# Substitutions in a minibinder against F420-dependent methylenetetrahydromethanopterin dehydrogenase

The target, from an uncultured Methanobrevibacter species: MVFELKLLISKIAIIKSGNIGTSPVIDLLLDERADRPNIDVRTFGSGAKMNPEQVEDVVPKIDAFEPDFAIFISPNPGAPGPAKAREMLSAKDIPAIIVGDAPGKGKKDEMDEQGLGYIIVMSDPMIGAKREWLDPTEMAIFNSDILKVL

The starting minibinder: GRKIFIFRIKSVNDLEELLLALFVYAVEHKNVYVELDFFREDGDDYVEVDANEEVADYLESVLEN

A model of the two together, with the target as the first chain:
């Protein structure tokens, strides 16, 4: 139906800053399934570096895609770069959700005031950095287990 | 208010359903305020979901068991 196609086709910008275990899961669930008839996904990233300059360079690039919705993914939404990204996204006329690890918990009130949604992953058992007994061999095995969850 | 519930993750499909439901809701409403806390008990994987009430109600309506 024409009305359904107009309402169901959503353009989603995924913005990544830093490395977080949740990021590749979201890629594989949303980007790998970009053949879904109702979404079109485009990913933008500052890489592992989270400095304000690098985030300021990447966030405006989503405008050319004209997204209906943005997902910003970073290990620490409170770090200076991600904090700048949140300000920039809050100023845009689209909904945005911040996905972060436990350090983002301290910024929930601020994100609410900014009109931003959030998904905070407090203890990600798929990320070996929180397992004090993991060594390099176990980290390789753990990453293989993430692929099995996907 | 907020609601807290526990959801068992048996496969990648369960995780996909949870995340996609959150993103679908966010496209419509913006008001997604969710904490996820993954844990393992007796060899099974779970997620404790702490969400604002409207999101929790939505998740309960679209995610079965």
């Amino acid at each position: 139906m024409v009305f359904e196609l107009k309402l169901l086709i959503s353009k989603i910008a995924i913005i990544k800053s830093g490395n977080i275990g949740t990021s590749p899961v979201i890629d594989l669930l949303l980007d790998e399934r970009a053949d879904r008839p109702n979404i079109d996904v485009r990913t933008f990233g500052s890489g592992a570096k989270m400095n304000p300059e690098q985030v300021e360079d990447v966030v405006p690039k989503i405008d050319a895609f004209e997204p209906d919705f943005a997902i910003f993914i970073s290990p620490n939404p409170g770090a200076p770069g991600p904090a700048k990204a949140r300000e920039m996204l809050s100023a845009k006329d689209i909904p945005a959700i911040i996905v972060g690890d436990a350090p983002g918990k301290g910024k929930k009130d601020e994100m609410d005031e900014q009109g931003l949604g959030y998904i905070i992953v407090m203890s990600d058992p798929m990320i070996g950095a929180k397992r004090e007994w993991l060594d390099p061999t176990e980290m390789a095995i753990f990453n293989s287990d993430i692929l099995k969850v996907l | 208010g907020r609601k807290i519930f526990i959801f068992r993750i048996k496969s990648v499909n369960d995780l996909e359903e949870l995340l996609l439901a959150l993103f679908v809701y966010a496209v419509e409403h913006k008001n997604v305020y969710v904490e996820l806390d993954f844990f393992r008990e007796d060899g099974d994987d779970y997620v404790e979901v702490d969400a604002n009430e409207e999101v929790a109600d939505y998740l309960e309506s679209v995610l079965e068991n």

All structures here were predicted, and every effect reflects a model's rating of the interface rather than a measurement.

## Round 1: V12M, L19W and K30P

In the binder's first helix, V12 had no lasting target contact and L19 lay against target V25 and L29. K30, in the following loop, touched target P95. With all three replaced, the design was predicted to bind far better and became the parent sequence.

W19 reached target T22, I26, L29, V99, I119 and V121, M12 met L29, and P30 grazed G115. The binder repositioned, and its N31 gained hydrogen bonds to target D112. The large indole plausibly filled a hydrophobic space between the target's helix and sheet, although no substitution was tested alone.

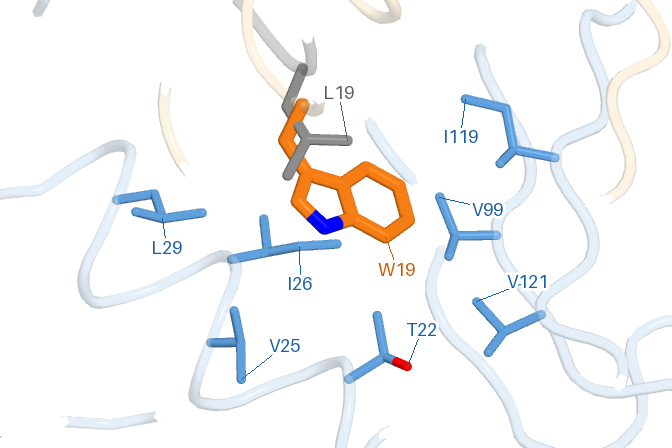
L19W among target T22, V25, I26, L29, V99, I119 and V121, with the old side chain gray, the new one orange and target residues blue. Each close-up shows one of several predicted models, with close polar atoms joined by dashes; a bond that most other predictions lack is treated as absent in the text.

## Round 2: E17W and F23L

Both sites were in the first helix, where E17 brushed target M1 and F23 nestled against target I26, I71 and I119. The pair was expected to give a weaker binder.

W17 found no steady partner, and L23 only skimmed target L30 and I71. The binder moved, breaking its N31 bonds to target D112. Leucine may have underfilled the pocket, though W17 could share the blame.

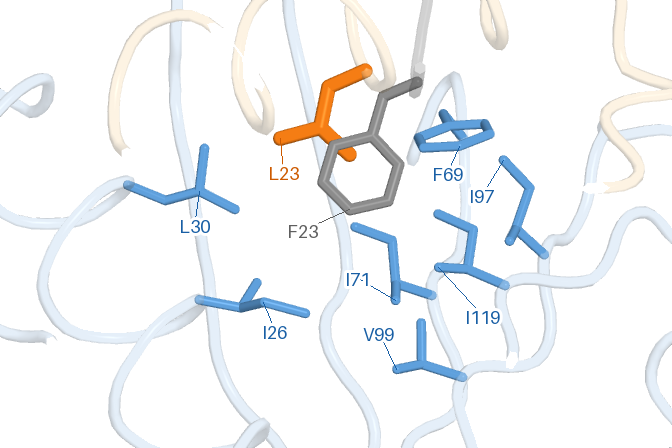
F23L with target I26, L30, F69, I71, I97, V99 and I119.

## Round 3: L36F

L36, on the binder's second strand, touched target I119 and V121 and formed backbone hydrogen bonds with I120 and M122. The phenylalanine variant was predicted to bind worse.

F36 kept the backbone bonds and target I119 but lost V121. A flat, rigid ring probably fitted beside the paired strands less well than leucine.

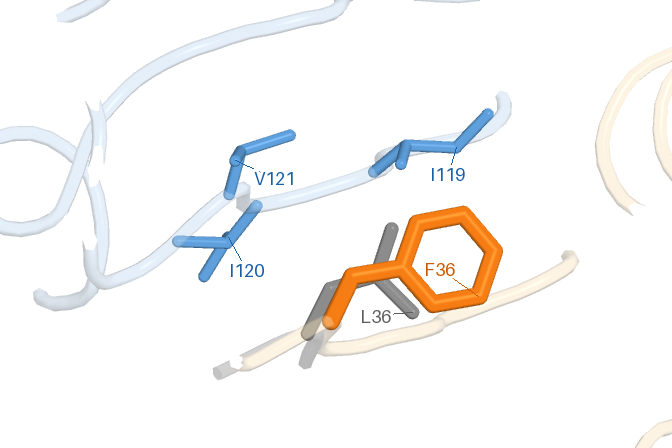
L36F beside target I119, I120 and V121.

## Round 4: Y33V

Y33, on the same strand, rested against target K108, Y118 and I120. Valine here was expected to make a much weaker binder.

V33 retained only target Y118, the binder shifted, and its N31 let go of target D112. Valine suits strands, but it was probably too short to span these side chains as the ring had.

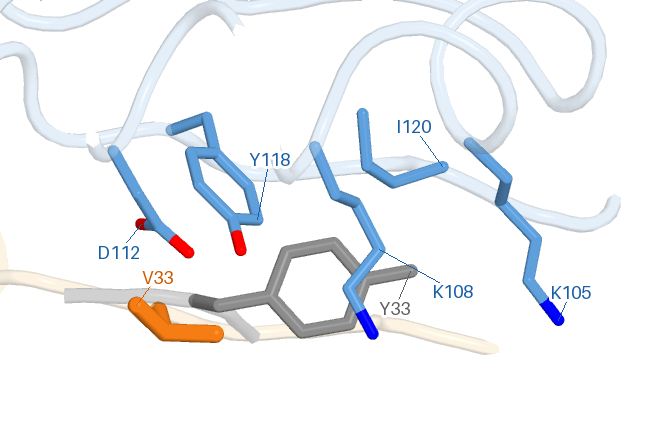
Y33V with target K105, K108, D112, Y118 and I120.

## Round 5: F38N

At the end of that strand, F38 contacted target V121 and I127, and its backbone hydrogen-bonded to S123. With asparagine, the design was predicted to bind about as well as the parent sequence.

N38 gave up the hydrophobic contacts but made a hydrogen bond to the backbone of target S123. Either that compensated, or the ring had contributed little.

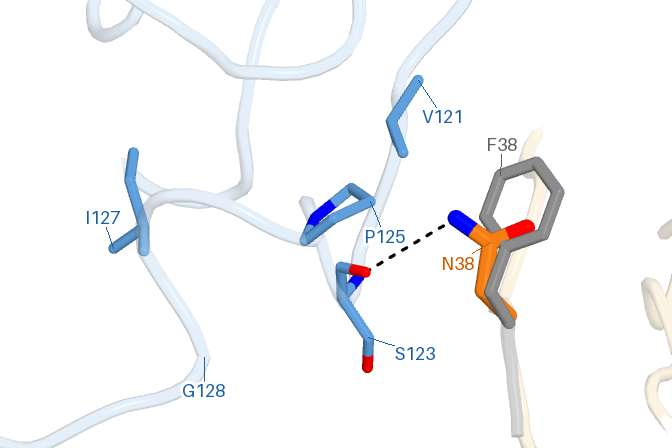
F38N near target V121, S123, P125, I127 and G128.

## Round 6: V24Y, V32I and D45F

V24 in the first helix touched target L5, V32 in the second strand paired its backbone with target Y118, and D45 in the third strand had no regular partner. Predicted binding was essentially unchanged, so the parent sequence stayed.

Y24 added target I39, I32 added I119, and F45 reached I146 and V149. The extra contacts brought no net benefit, though a gain at one site could have masked a cost at another.

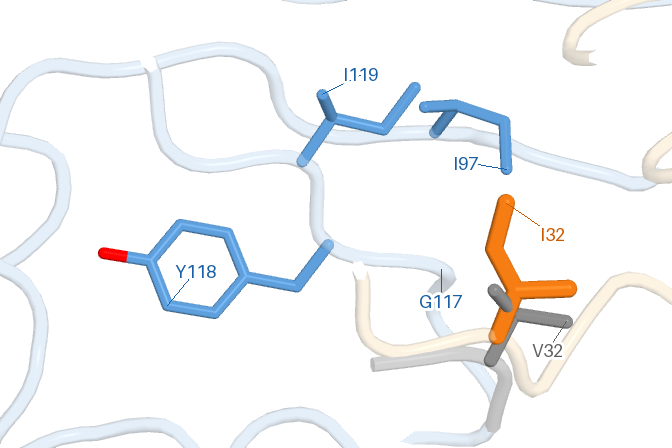
V32I alongside target I97, G117, Y118 and I119.

## Round 7: A26Y and D37N

A26, late in the first helix, touched target I97. D37, on the second strand, contacted target M122 and hydrogen-bonded to S123. This variant was predicted to bind worse.

N37 preserved the aspartate's contacts. Y26 spread across target F69, P95 and I97 and hydrogen-bonded to the backbone of A96, G115 and G117. However, the binder was displaced and its N31 lost target D112. The bulky ring may have won its contacts at the expense of the overall fit, but it was not tested separately.

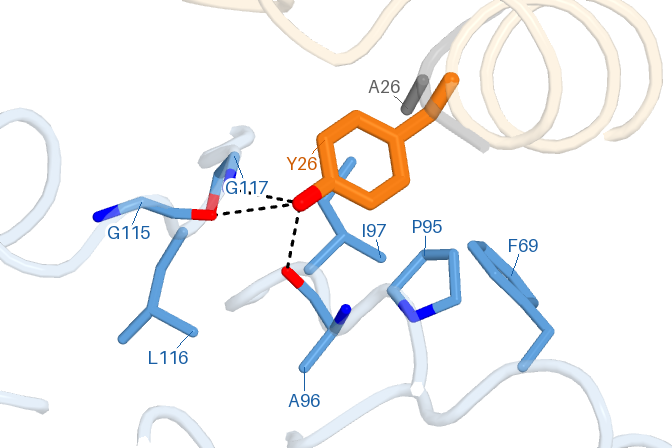
A26Y with target F69, P95, A96, I97, G115, L116 and G117.

## Round 8: S11D and M12L

S11, in the loop before the first helix, made no consistent contact, while M12 leaned on target L29. The variant was expected to be neither a stronger nor a weaker binder.

L12 kept target L29 and added R33, and both new residues formed backbone hydrogen bonds with L150. That residue ends the target chain shown and may be too mobile to offer much support.

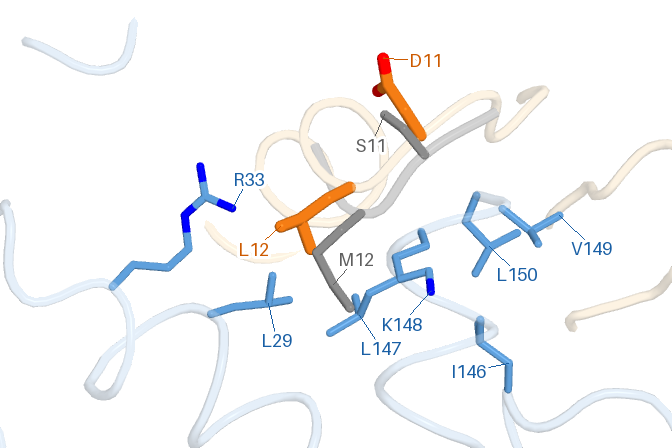
M12L and S11D near target L29, R33 and I146 through L150.

## Round 9: L15W and V32R

L15 in the first helix touched target I146, and V32 made its backbone bond to target Y118. The prediction was for a far weaker binder.

W15 made only glancing contact with target L29. R32 kept the backbone bond, but the binder moved and its N31 lost the hydrogen bonds to target D112. Excess bulk at 15 or a charge near the target's hydrophobic sheet could each have been responsible.

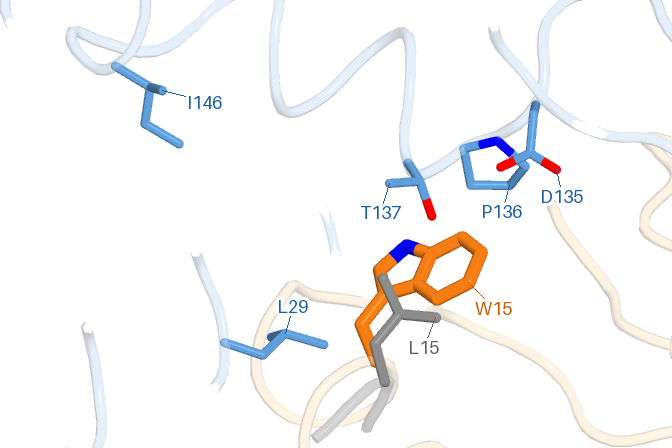
L15W with target L29, D135, P136, T137 and I146.

## Round 10: F23N

This substitution returned to the helix residue held by target I26, I71 and I119. Asparagine was predicted to bind far worse.

The model could no longer place the binder reliably, leaving no new contacts to interpret. A small polar amide would be expected to fill this pocket poorly and find few hydrogen-bond partners among the isoleucines.

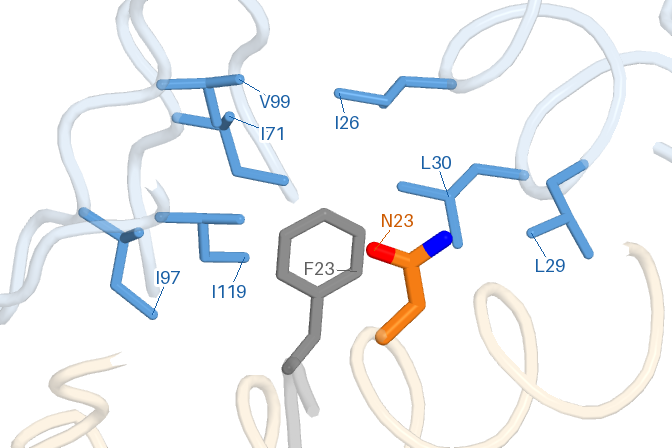
F23N amid target I26, L29, L30, I71, I97, V99 and I119.

## Round 11: L15F, L20Y and L36H

In the first helix, L15 contacted target I146 and L20 lightly touched target F3, L30 and R36. On the strand, L36 lay against target I119 and V121. Together, the substitutions were expected to produce a much weaker binder.

No trustworthy binding arrangement emerged, so contacts could not explain the loss. Another poorly fitting ring at 36 would agree with round 3, but either helix substitution might also have contributed.

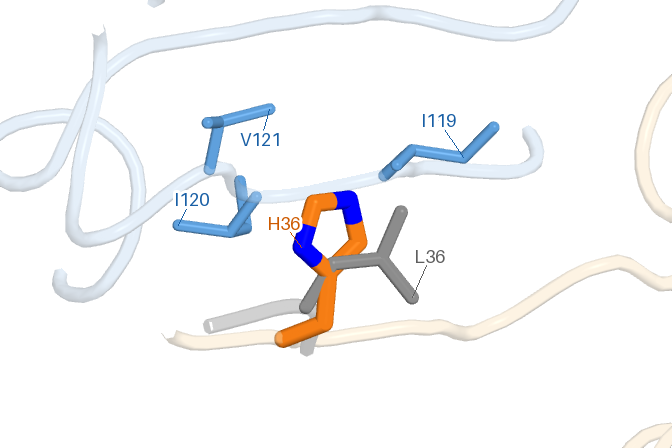
L36H next to target I119, I120 and V121.

## Round 12: V27R

V27, near the end of the first helix, touched target F69. Arginine left predicted binding about where it was.

R27 maintained that contact and formed a salt bridge with target D68. The site evidently had room for a long side chain, but exposed salt bridges often gain little because both charges must shed water.

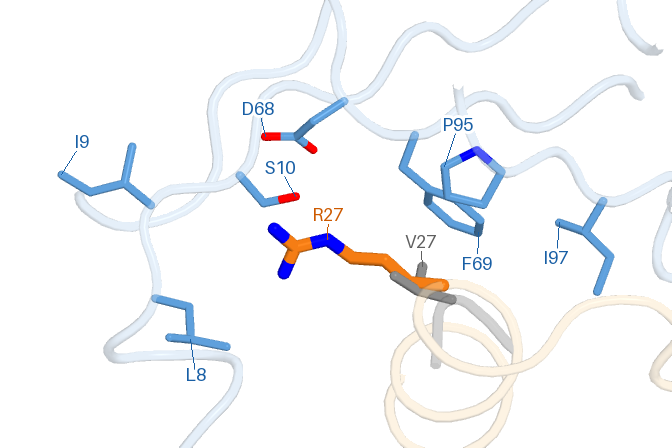
V27R with target L8, I9, S10, D68, F69, P95 and I97.

## Round 13: F23W

Here a larger aromatic replaced the phenylalanine lying against target I26, I71 and I119. The design was predicted to bind much worse.

W23 kept target I26 and I71 but traded I119 for F69, and the binder settled differently. With leucine and asparagine also in weaker predicted designs, the pocket seemed to select for size and shape as well as hydrophobicity.

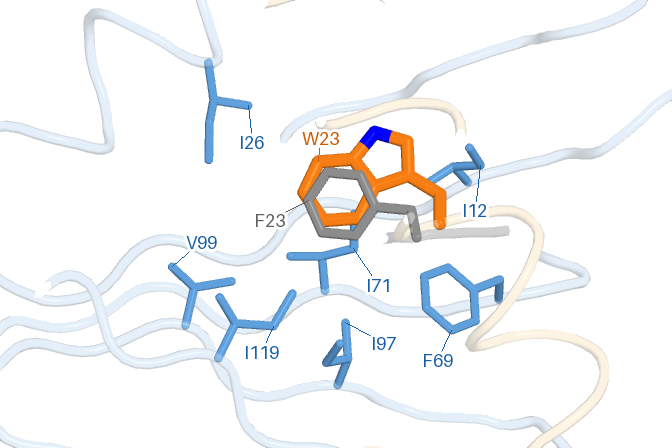
F23W among target I12, I26, F69, I71, I97, V99 and I119.

## Round 14: V32I

V32, whose backbone bonded to target Y118, was now changed alone. The result was expected to be a stronger binder and became the parent sequence.

I32 kept the bond and reached target I119, while binder L15, A26 and P30 picked up target V25, F69 and P95, respectively. The extra carbon probably tightened the packing while preserving strand-friendly branching. In hindsight, its companions in round 6 may have offset this benefit.

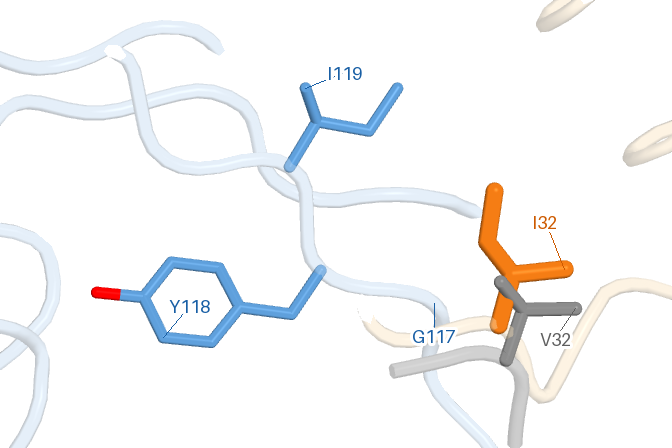
V32I beside target G117, Y118 and I119.

## Round 15: N13E and V24W

Along the first helix, N13 grazed target R33 and V24 contacted target L5. The double substitution was predicted to bind worse than the new parent sequence.

E13 formed no stable contact, even with that arginine nearby. W24 left target L5 for F3, S10 and I39. As with tyrosine in round 6, a large ring at 24 brought no evident gain, though its own effect was not isolated.

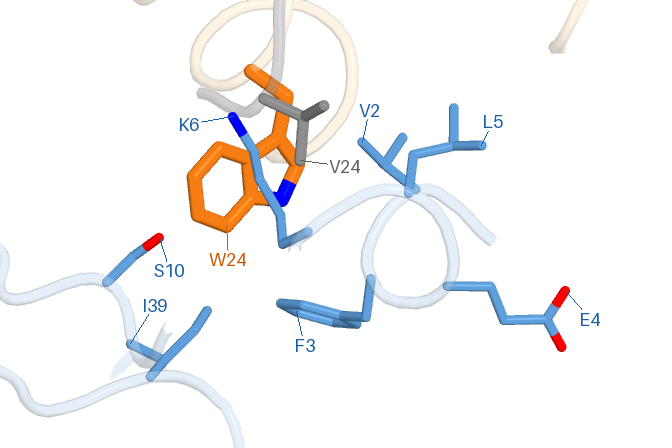
V24W with target V2 through K6, S10 and I39.

## Round 16: L22V and F23M

These helix neighbors both faced the target, L22 touching its I119 and F23 now touching its I26, L30, I71 and I97. A far weaker binder was predicted.

V22 still reached target I119, but M23 held only I71. Flexible methionine probably could not reproduce the ring's broad packing, although valine's low helix propensity may have added to the loss.

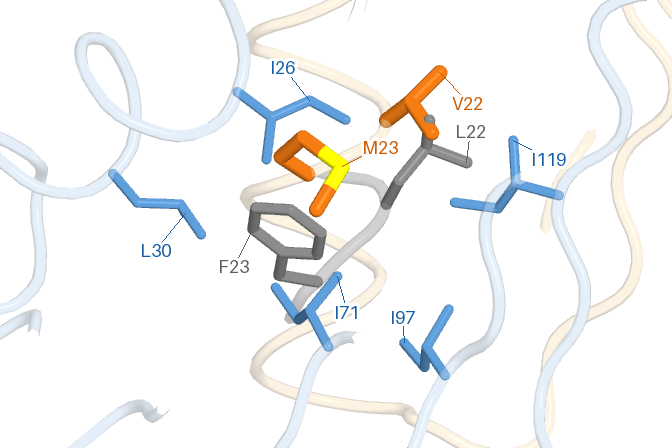
F23M and L22V with target I26, L30, I71, I97 and I119.

## Round 17: V27Y and E28K

At the end of the first helix, V27 touched target F69 and E28 had no persistent partner. This design was predicted to bind better and took over as the parent sequence.

Y27 contacted target L8, I9, D68, F69 and P95, and K28 made a salt bridge with target E4. The ring covered more nonpolar surface than arginine had, and the charge reversal may have turned repulsion into attraction. Either or both could explain the gain.

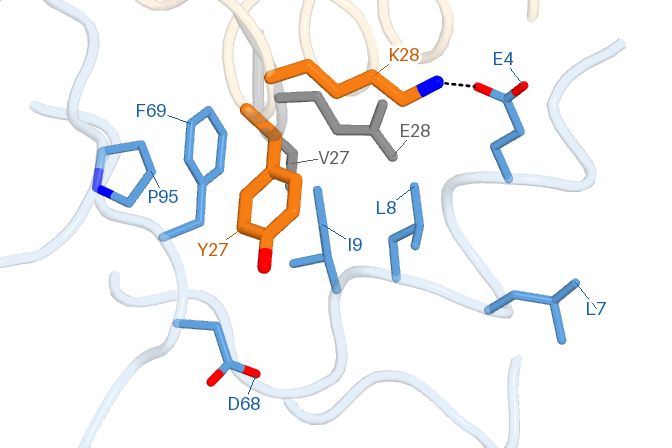
V27Y and E28K near target E4, L7, L8, I9, D68, F69 and P95.

## Round 18: E17L, V24P and V62I

In the first helix, E17 brushed target V2 and V24 touched target E4 and L5. V62, in the second helix, contacted target M1. The combination was expected to be a much weaker binder.

L17 only grazed target M1, P24 kept L5 alone, and I62 had no dependable contact. Proline lacks the backbone NH needed within a helix, making it the likeliest cause, though an unconfirmed one.

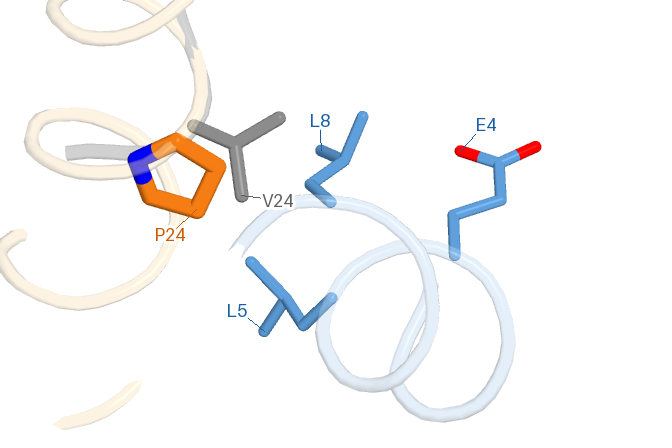
V24P with target E4, L5 and L8.

## What this target wants from a binder

The best design came from round 17. It carried V12M, L19W, K30P, V32I, V27Y and E28K, and was predicted, with a confidently modelled interface, to bind far better than the start.

Its sequence: GRKIFIFRIKSMNDLEELWLALFVYAYKHPNIYVELDFFREDGDDYVEVDANEEVADYLESVLEN

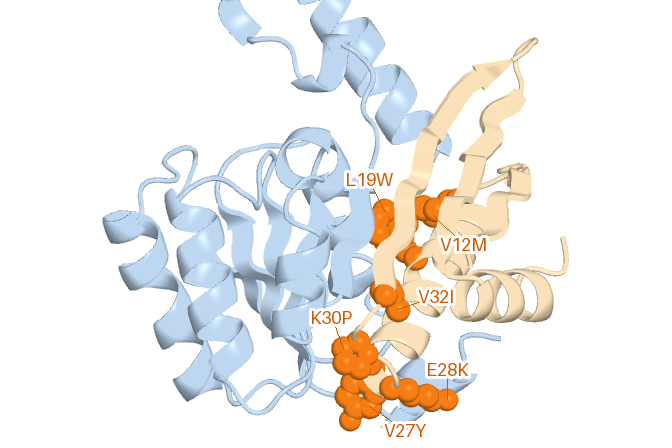
The final complex, with the target pale blue, the binder pale orange and side chains that differ from the start as orange spheres.

The predictions favored a binder strand pairing with target Y118, I120 and M122, beside a helix filling the hydrophobic surface around target I26, I71 and I119.

On the helix, they favored phenylalanine at 23, where every design with an alternative fared worse. Tryptophan at 19 and tyrosine at 27 supplied broad aromatic packing, and lysine at 28 complemented target E4, although each arrived with other substitutions. On the strand, single substitutions supported isoleucine at 32, tyrosine at 33 and leucine at 36, while 38 tolerated a polar residue. The hydrogen bonds from binder N31 to target D112 looked worth preserving, since several weaker predicted binders lost them.

The predictions argued against resizing 23 or making it polar, shortening 33, and putting a ring at 36. Less certainly, they disfavored bulky rings at 15, 24 and 26, arginine at 32, and proline inside the helix. Added contacts were not enough by themselves, and the preferred side chains were those that complemented the target while preserving the strand pairing and the fit around F23.